Student: The target is the large ribosomal subunit protein mL53 from Trichinella. Where does the 88-residue minibinder sit on it?

Target sequence: MPLLWQRIRSGVRWHPNEQAAKAAAAMTLKSVKSICVRFDPFSAGNRSIREFLNVAMSDRCIQTNMNCRVTTEIKNDRSKPTLEVQFENGLNLICNSFNMSLLDLLRVFNKYSTSVQMQSKK

Starting binder: SSGLSQREIEDLVVDAHMAFLERQPGFELLSEEDKRTLRKLPRQFGRFVHAELEARGSMPEGELREAFDFFGDLVLIEFNQIVRRKLQ

Predicted starting complex, target first:
């Protein structure tokens, strides 16, 4: 393959939807104690946190930990959405999801979920 | 009065979500207490819709639909959690 085509192809090859599907397939709730979603329904930027919840609450993810608590805090103050994840080891992950895509949220979650699972193996 | 009251909006939103849940597998497993619990989130949403309409006068249909659909997802999540616990 020509070198020019490889440069053009690599820029297109990392399509967000494909990477998001891989990240979603890797998601597990095994190390998760609770998930809290905070949002104003009439503020912008709620799409990614809604999409994250749909992945996390899928049958596959739920089966990894049926005791994970999911709560919501509904705001009316035009505050930006946040995602909070409490892990079993006491780590709290807080994401200001307003400027984060589904893929961004999943990558951050999976990074810390993997770290917590590796700590529990010690 | 020329508009819908807060209670009327609350009841419309609650009724729509409960009608949706009535079509879902496992609805027959719900107690009356479970149904009361499941009405809380849609009623809260109805209050927010009313407050928004009071503040802005009107709301684009697309914005209302997106908010309504998000709350539908949340209500369905809570519903499925209740049903799963009854099947354990």
């Amino acid at each position: 393959m020509p070198l020019l085509w490889q440069r053009i192809r690599s820029g297109v090859r990392w399509h967000p939807n494909e990477q998001a599907a891989k990240a979603a397939a890797a998601m597990t709730l095994k190390s998760v104690k609770s998930i809290c979603v905070r949002f104003d329904p009439f503020s912008a930027g709620n799409r990614s946190i809604r999409e994250f919840l749909n992945v996390a609450m899928s049958d596959r993810c739920i089966q990894t930990n049926m005791n994970c608590r999911v709560t919501t805090e509904i705001k009316n103050d035009r505050s930006k959405p946040t995602l909070e994840v409490q892990f079993e080891n006491g780590l709290n992950l807080i994401c200001n999801s307003f400027n984060m895509s589904l893929l961004d949220l999943l990558r951050v979650f999976n990074k810390y979920s993997t770290s917590v699972q590796m700590q529990s193996k010690k | 009065s020329s508009g819908l009251s807060q209670r009327e909006i609350e009841d419309l939103v609650v009724d729509a979500h409960m009608a949706f849940l009535e079509r879902q597998p496992g609805f027959e497993l719900l107690s009356e207490e479970d149904k009361r619990t499941l009405r809380k989130l849609p009623r809260q949403f109805g209050r927010f819709v009313h407050a928004e309409l009071e503040a802005r006068g009107s709301m684009p249909e697309g914005e209302l639909r997106e908010a309504f659909d998000f709350f539908g997802d949340l209500v369905l999540i809570e519903f499925n959690q209740i049903v799963r616990r009854k099947l354990q």

Tutor: The binder's second and third helices cover a site made of strands, helices and loops. There the target offers nonpolar side chains, including Phe39, Pro41, Phe42 and Ile74, and the charged Arg50 and Arg78. Every structure, gain, loss and neutral effect here is a computational estimate, not a measurement.

Student: Each mutant is compared with the best design so far, the parent sequence. What does F70L do?

Tutor: It is predicted to be severely damaging. Binder Phe70, on helix 3, rests against target Phe39, Asn46, Ile49, Arg50 and Leu53. With leucine, the binder cannot be placed reliably. The smaller side chain probably cannot cover the same broad patch.

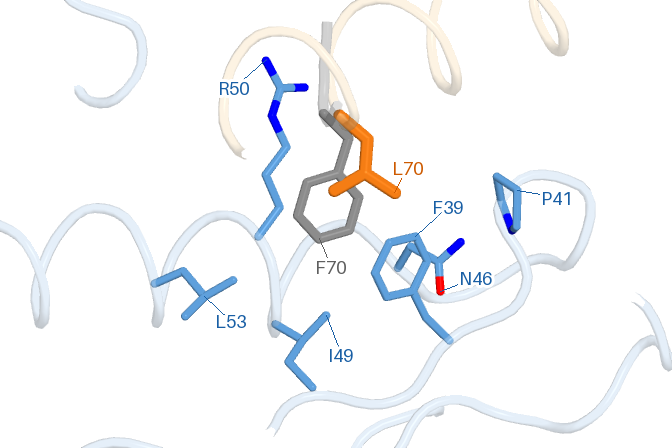
F70L is shown near target Phe39, Ile49 and Arg50, with the old side chain gray, the new one orange and target residues blue. These views use one predicted model apiece and draw its polar contacts as dashes; the text follows the consensus of the predictions, so the two can differ.

Student: And M59I, in the loop before helix 3?

Tutor: That swap is computed to be favorable, and it is kept. Both side chains lie against target Phe42, while binder Phe48 gains contact with target Pro41. The stiffer, branched isoleucine may steady the loop.

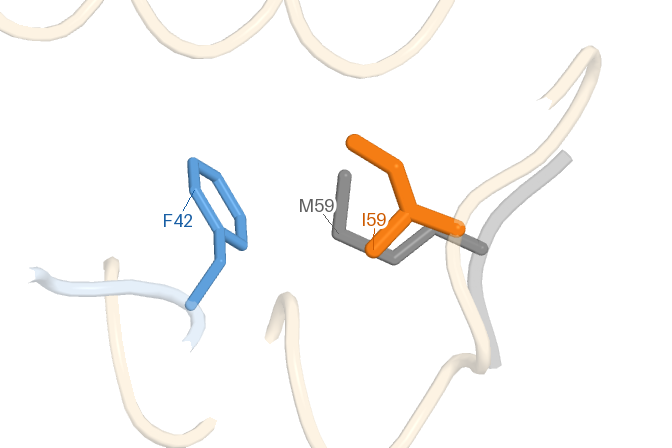
M59I is shown beside target Phe42.

Student: What about L64I, on helix 3?

Tutor: It is predicted to be tolerated, with no real change, so Leu64 stays. Isoleucine meets target Phe42 more fully than leucine, but binder Gln44 loses target Ile74 and binder Phe48 loses target Pro41. These changes may cancel out.

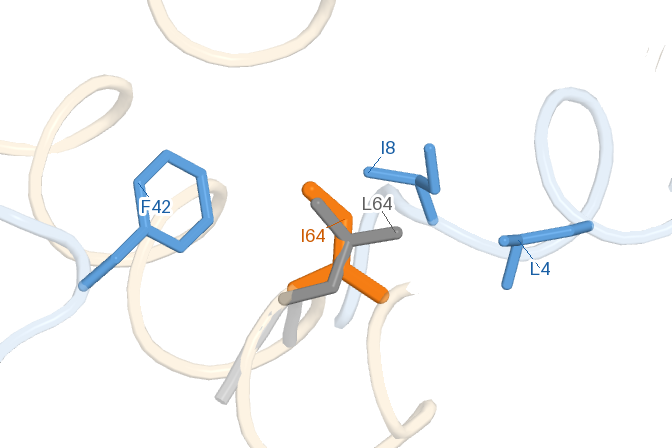
L64I is shown near target Leu4, Ile8 and Phe42, with the old binder overlaid on the new pose.

Student: How does E52L/R84L fare?

Tutor: The pair is computed to be strongly unfavorable. In the parent sequence, Glu52 on helix 2 touches target Phe42 and forms a salt bridge with target Arg78. Binder Arg84, on helix 3, pairs with target Asp59 and leans on target Ile62. Leucines cannot make salt bridges, and the mutant has no dependable pose, but neither swap can be blamed individually.

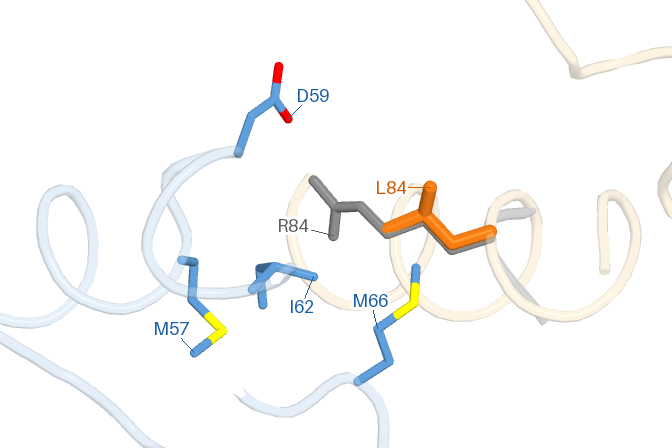
R84L is shown near target Asp59, Ile62 and Met66, with the mutant overlaid on the earlier pose.

Student: What happens with A55R/D73E?

Tutor: This mutant is predicted to be advantageous and becomes the parent sequence. On helix 2, Ala55 has no lasting target contact, whereas Arg55 hydrogen-bonds to the backbone of target Asn76 and lies against target Arg78, despite their like charges. On helix 3, Glu73 keeps aspartate's salt bridge to target Arg50 but drops its hydrogen bond to target Asn54. Binder Ile77 and Gln81 also reach target Val70, while some other contacts lapse. This comparison cannot divide the credit between the swaps.

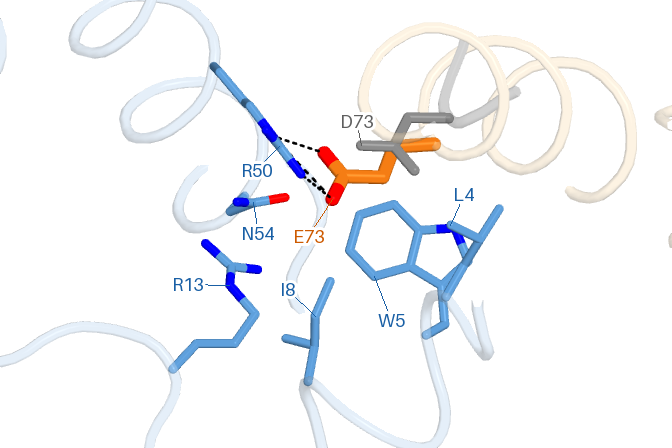
D73E is shown with nearby target residues, including Arg50 and Asn54.

Student: And A67V, on helix 3?

Tutor: Valine is computed to be favorable and is carried forward. Alanine only grazes target Pro41 and Phe42, while valine sits against both. Its extra methyl groups plausibly fill space beside this nonpolar loop. Binder Arg56 also moves away from the like charge of target Arg78, though binder Glu63 loses target Phe42.

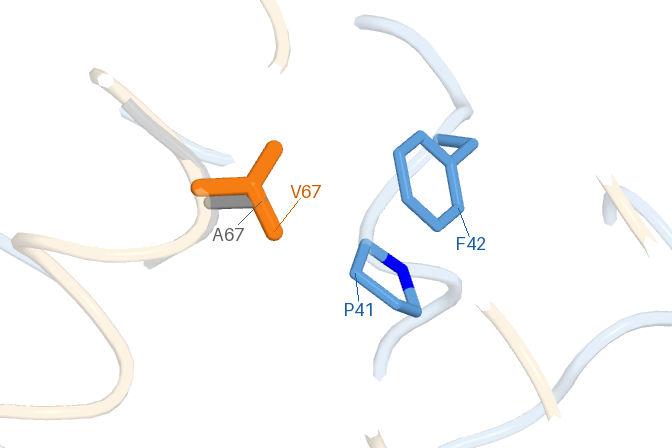
A67V is shown beside target Pro41 and Phe42.

Student: What does Q44W do on helix 2?

Tutor: It is predicted to be damaging, so Gln44 remains. Glutamine rests on target Ile74, but tryptophan finds no stable partner, and binder Leu41 loses target Thr72 and Ile74. The bulky ring may fit poorly beside this strand.

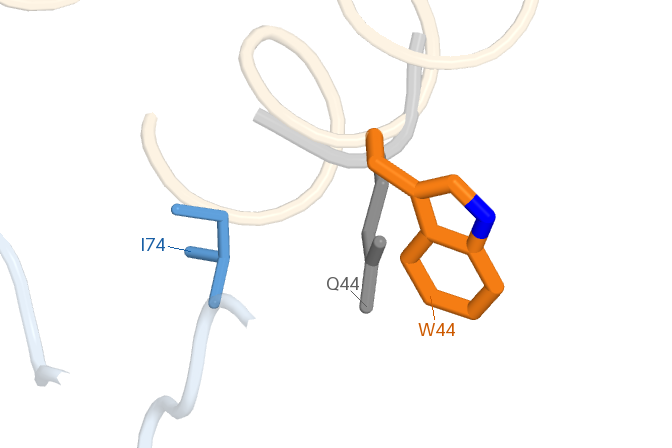
Q44W is shown beside target Ile74.

Student: And L41Y, a turn earlier?

Tutor: That one is computed to be highly unfavorable. Binder Leu41 touches target Thr72 and Ile74, and tyrosine holds neither. Binder Gln44, Phe45 and Phe71 also lose contact with target Ile74, Phe42 and Phe39, respectively. Perhaps a ring with a polar tip is hard to accommodate here.

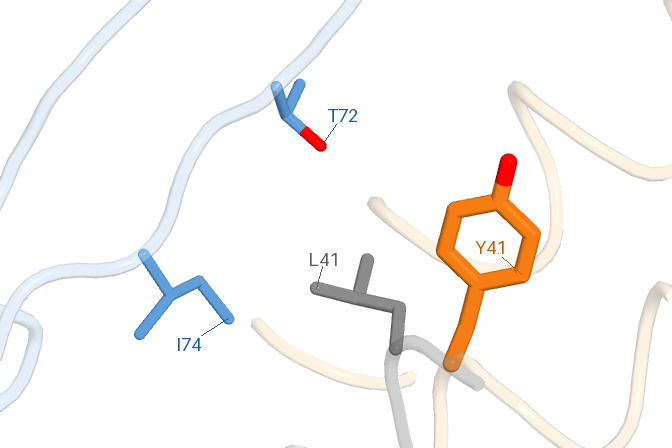
L41Y is shown near target Thr72 and Ile74.

Student: What about L41I/V49R, both on helix 2?

Tutor: Together they are predicted to be tolerated, without a gain, so neither is adopted. Binder Ile41 gives up leucine's contacts, and Arg49 only brushes target Phe42, which valine meets fully. Binder Phe48 gains that ring, and binder Glu52 hydrogen-bonds to target Asn76, possibly compensating. The contacts lost with tyrosine are lost here too, so those losses alone don't explain the tyrosine result.

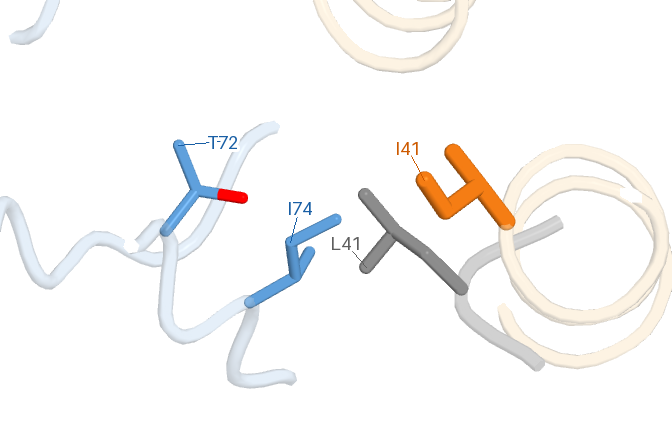
L41I is shown near target Thr72 and Ile74.

Student: How does L41H compare?

Tutor: Histidine is predicted to be very damaging. Where leucine lies on target Thr72 and Ile74, this mutant gives no trustworthy pose to inspect. Taken together, the swaps suggest that binder position 41 prefers an aliphatic side chain to a ring bearing polar atoms.

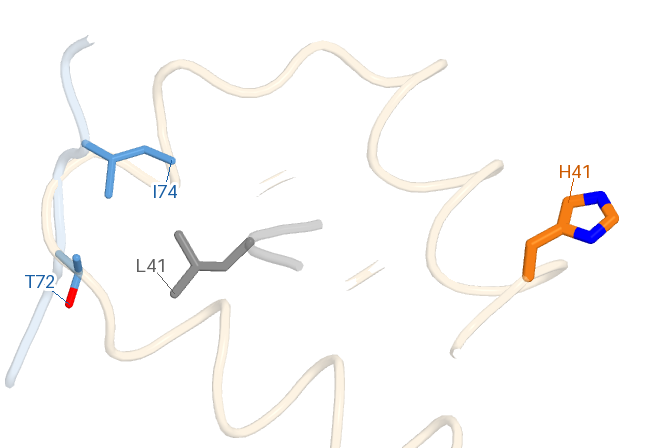
L41H is shown near target Thr72 and Ile74, with the mutant overlaid on the earlier pose.

Student: And Q44F/Q81I?

Tutor: The combination is computed to be strongly unfavorable. Binder Phe44 only skims target Ile74, which glutamine contacts well. On helix 3, Gln81 touches target Val70 and hydrogen-bonds to its backbone, whereas Ile81 merely grazes target Ile62. An isoleucine side chain cannot make that bond, which may matter, but the effects of the swaps are not separated.

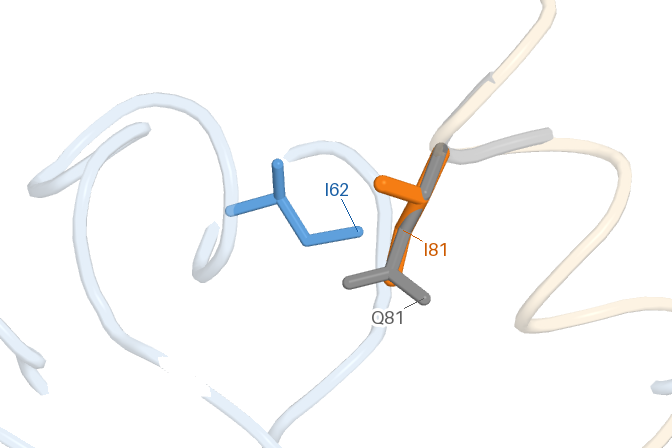
Q81I is shown near target Ile62, with the old binder overlaid on the new pose.

Student: What comes of F71P, in helix 3?

Tutor: Proline is predicted to be damaging. Binder Phe71 spans target Phe39, Pro41 and Ile74, and proline retains only Pro41. The likely costs are its short reach toward the strands and its missing backbone NH, which disrupts helical hydrogen bonding.

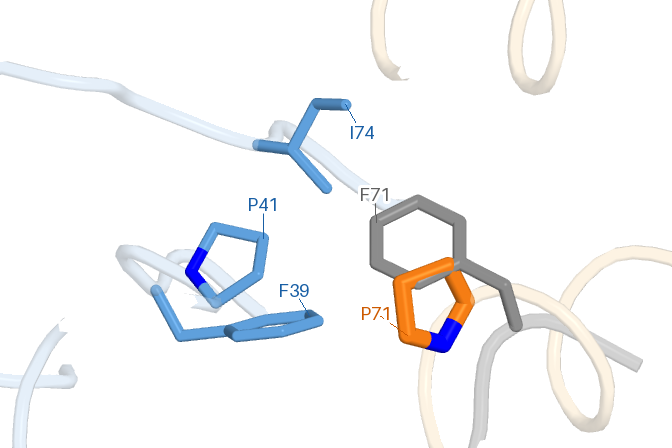
F71P is shown among target Phe39, Pro41 and Ile74.

Student: E73D restores a starting residue. What is its effect?

Tutor: The reversal is computed to be sharply unfavorable, so Glu73 stays. Both acids form a salt bridge with target Arg50, and although binder Phe45 loses target Phe42, the contacts don't account for so large a drop. This mutant does isolate glutamate's value in the current parent sequence. Its extra methylene may allow better geometry.

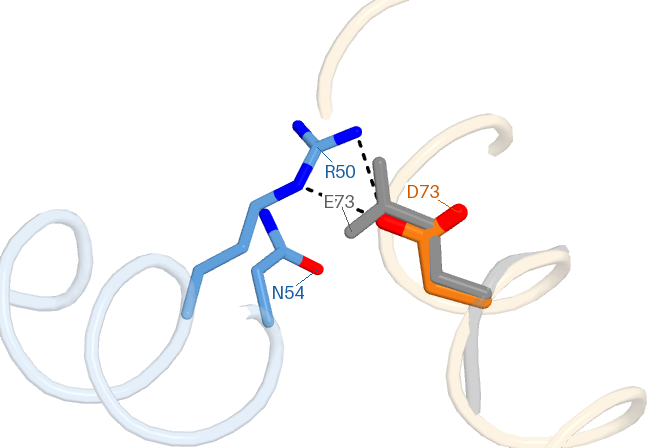
E73D is shown beside target Arg50 and Asn54.

Student: What about F48Q, on helix 2?

Tutor: It is predicted to be tolerated but no better, and Phe48 is retained. The ring lies along target Ile74, Lys75 and Asn76. Glutamine still touches Ile74 and Asn76 and hydrogen-bonds to the Lys75 backbone, perhaps offsetting the lost nonpolar surface.

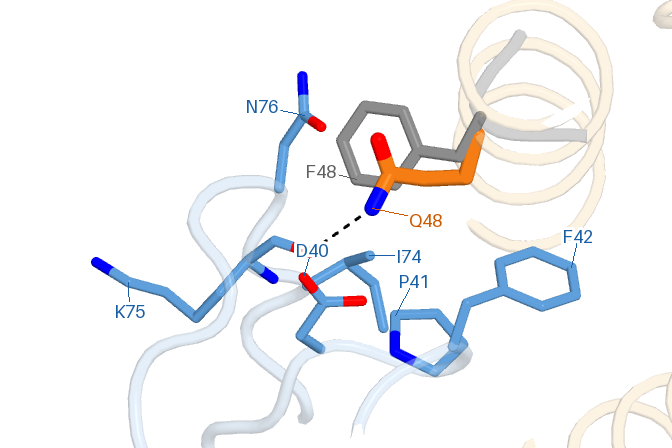
F48Q is shown with nearby target residues, including Ile74, Lys75 and Asn76.

Student: And the same swap at another position, F70Q?

Tutor: There it is predicted to be severely damaging. Binder Phe70 contacts target Phe39 and Arg50. Glutamine keeps Arg50 and hydrogen-bonds to target Asn46 and the backbone of target Pro41, but it leaves Phe39, and the binder shifts. Since leucine also fares badly, this position seems to need the large aromatic ring.

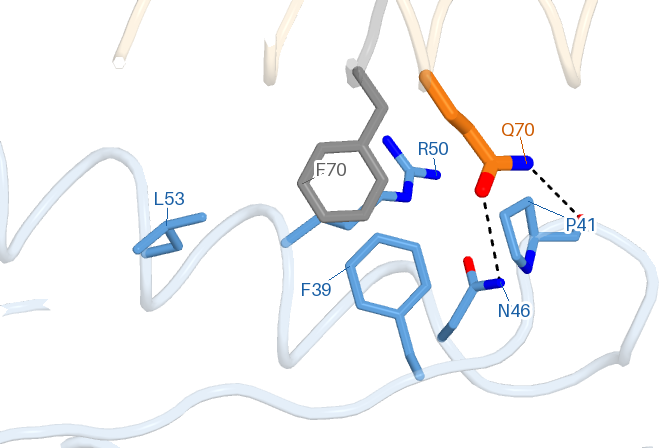
F70Q is shown among target Phe39, Pro41, Asn46 and Arg50.

Student: What does E66K do on helix 3?

Tutor: It is computed to be very unfavorable. Binder Glu66 makes only glancing contact with target Arg47 and Arg50, and lysine just brushes Arg50. Charges act at a distance, however, so attraction probably turns into repulsion. Binder Leu41 also comes away from target Thr72 and Ile74.

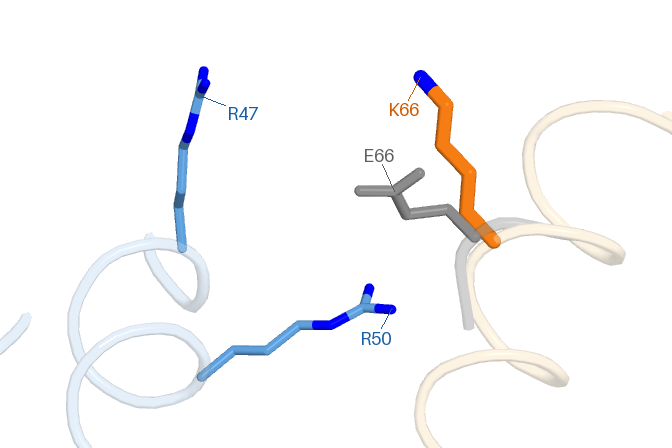
E66K is shown near target Arg47 and Arg50.

Student: How about F70Q/R85W?

Tutor: This mutant is predicted to be highly damaging. Binder Gln70 again trades target Phe39 for hydrogen bonds in a shifted pose. Near the end of helix 3, Arg85 sits close to the like charge of target Arg69. Tryptophan removes that pairing but makes no consistent contact. F70Q alone causes a large drop, so tryptophan's own effect is unclear.

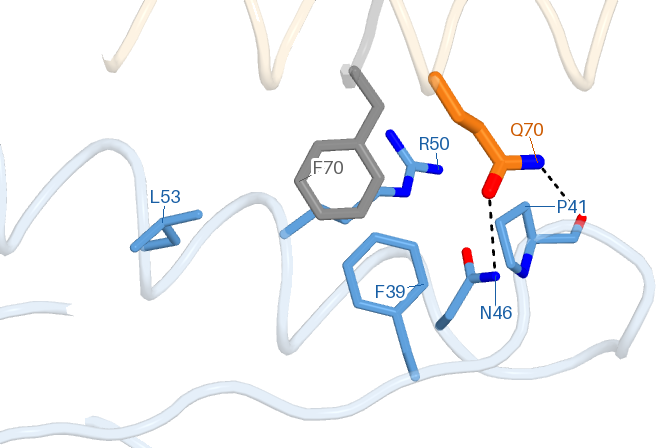
F70Q is shown near target Phe39, Pro41, Asn46 and Arg50.

Student: And F45I, on helix 2?

Tutor: Isoleucine is computed to be about neutral, leaving the parent sequence unchanged. It touches target Pro41, where phenylalanine touches target Phe42, and binder Leu41 loses target Thr72. Either nonpolar side chain apparently suits this target loop.

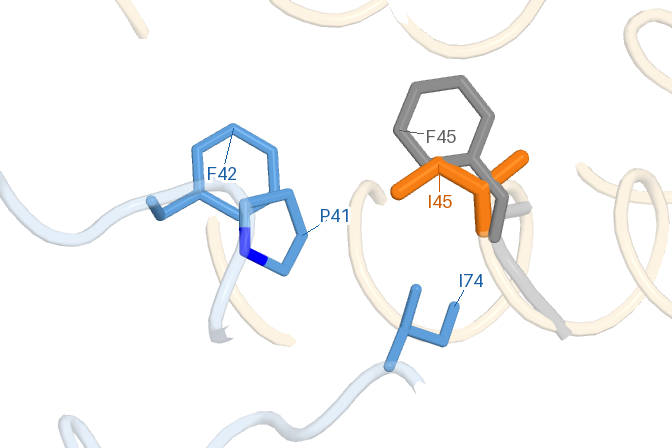
F45I is shown near target Pro41, Phe42 and Ile74.

Student: What happens with F71M?

Tutor: Methionine is predicted to be advantageous, and it is kept. It preserves phenylalanine's contacts with target Phe39 and Ile74 while giving up target Pro41, the reverse of proline's pattern. Binder Phe70 also gains target Ile49. A flexible nonpolar chain may fit the strands while letting its neighbor settle.

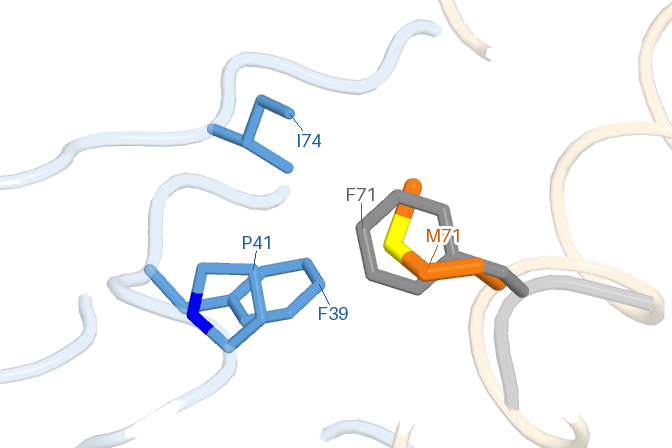
F71M is shown among target Phe39, Pro41 and Ile74.

Student: Which design is best overall?

Tutor: The one carrying A55R/M59I/A67V/F71M/D73E. It is computed to be far more favorable than the start, and its interface is predicted with confidence.

Final binder: SSGLSQREIEDLVVDAHMAFLERQPGFELLSEEDKRTLRKLPRQFGRFVHAELERRGSIPEGELREVFDFMGELVLIEFNQIVRRKLQ

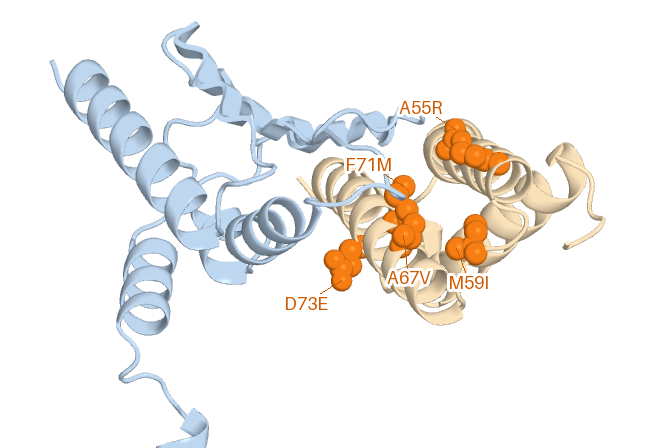
The whole final complex is shown with the target pale blue, the binder pale orange and the side chains that differ from the start as orange spheres.

Student: So what does this target want from a binder?

Tutor: The predictions favor a nonpolar center on binder helix 3: aromatic Phe70 against target Phe39, Ile49 and Arg50, flexible Met71 reaching target Phe39 and Ile74, and Val67 beside target Pro41 and Phe42. Branched aliphatic side chains also suit binder positions 59 and 41.

Around that center, they favor glutamate at binder positions 66 and 73, near target Arg50. They also support keeping binder Gln44 and, on evidence from paired swaps only, the polar side chains of Glu52, Arg55, Gln81 and Arg84. Binder positions 45 and 48 are more forgiving, accepting isoleucine and glutamine, respectively.

In the binder, the predictions argue against leucine or glutamine at 70, proline at 71, lysine at 66, the shorter aspartate at 73, and the rings tried at 41 and 44.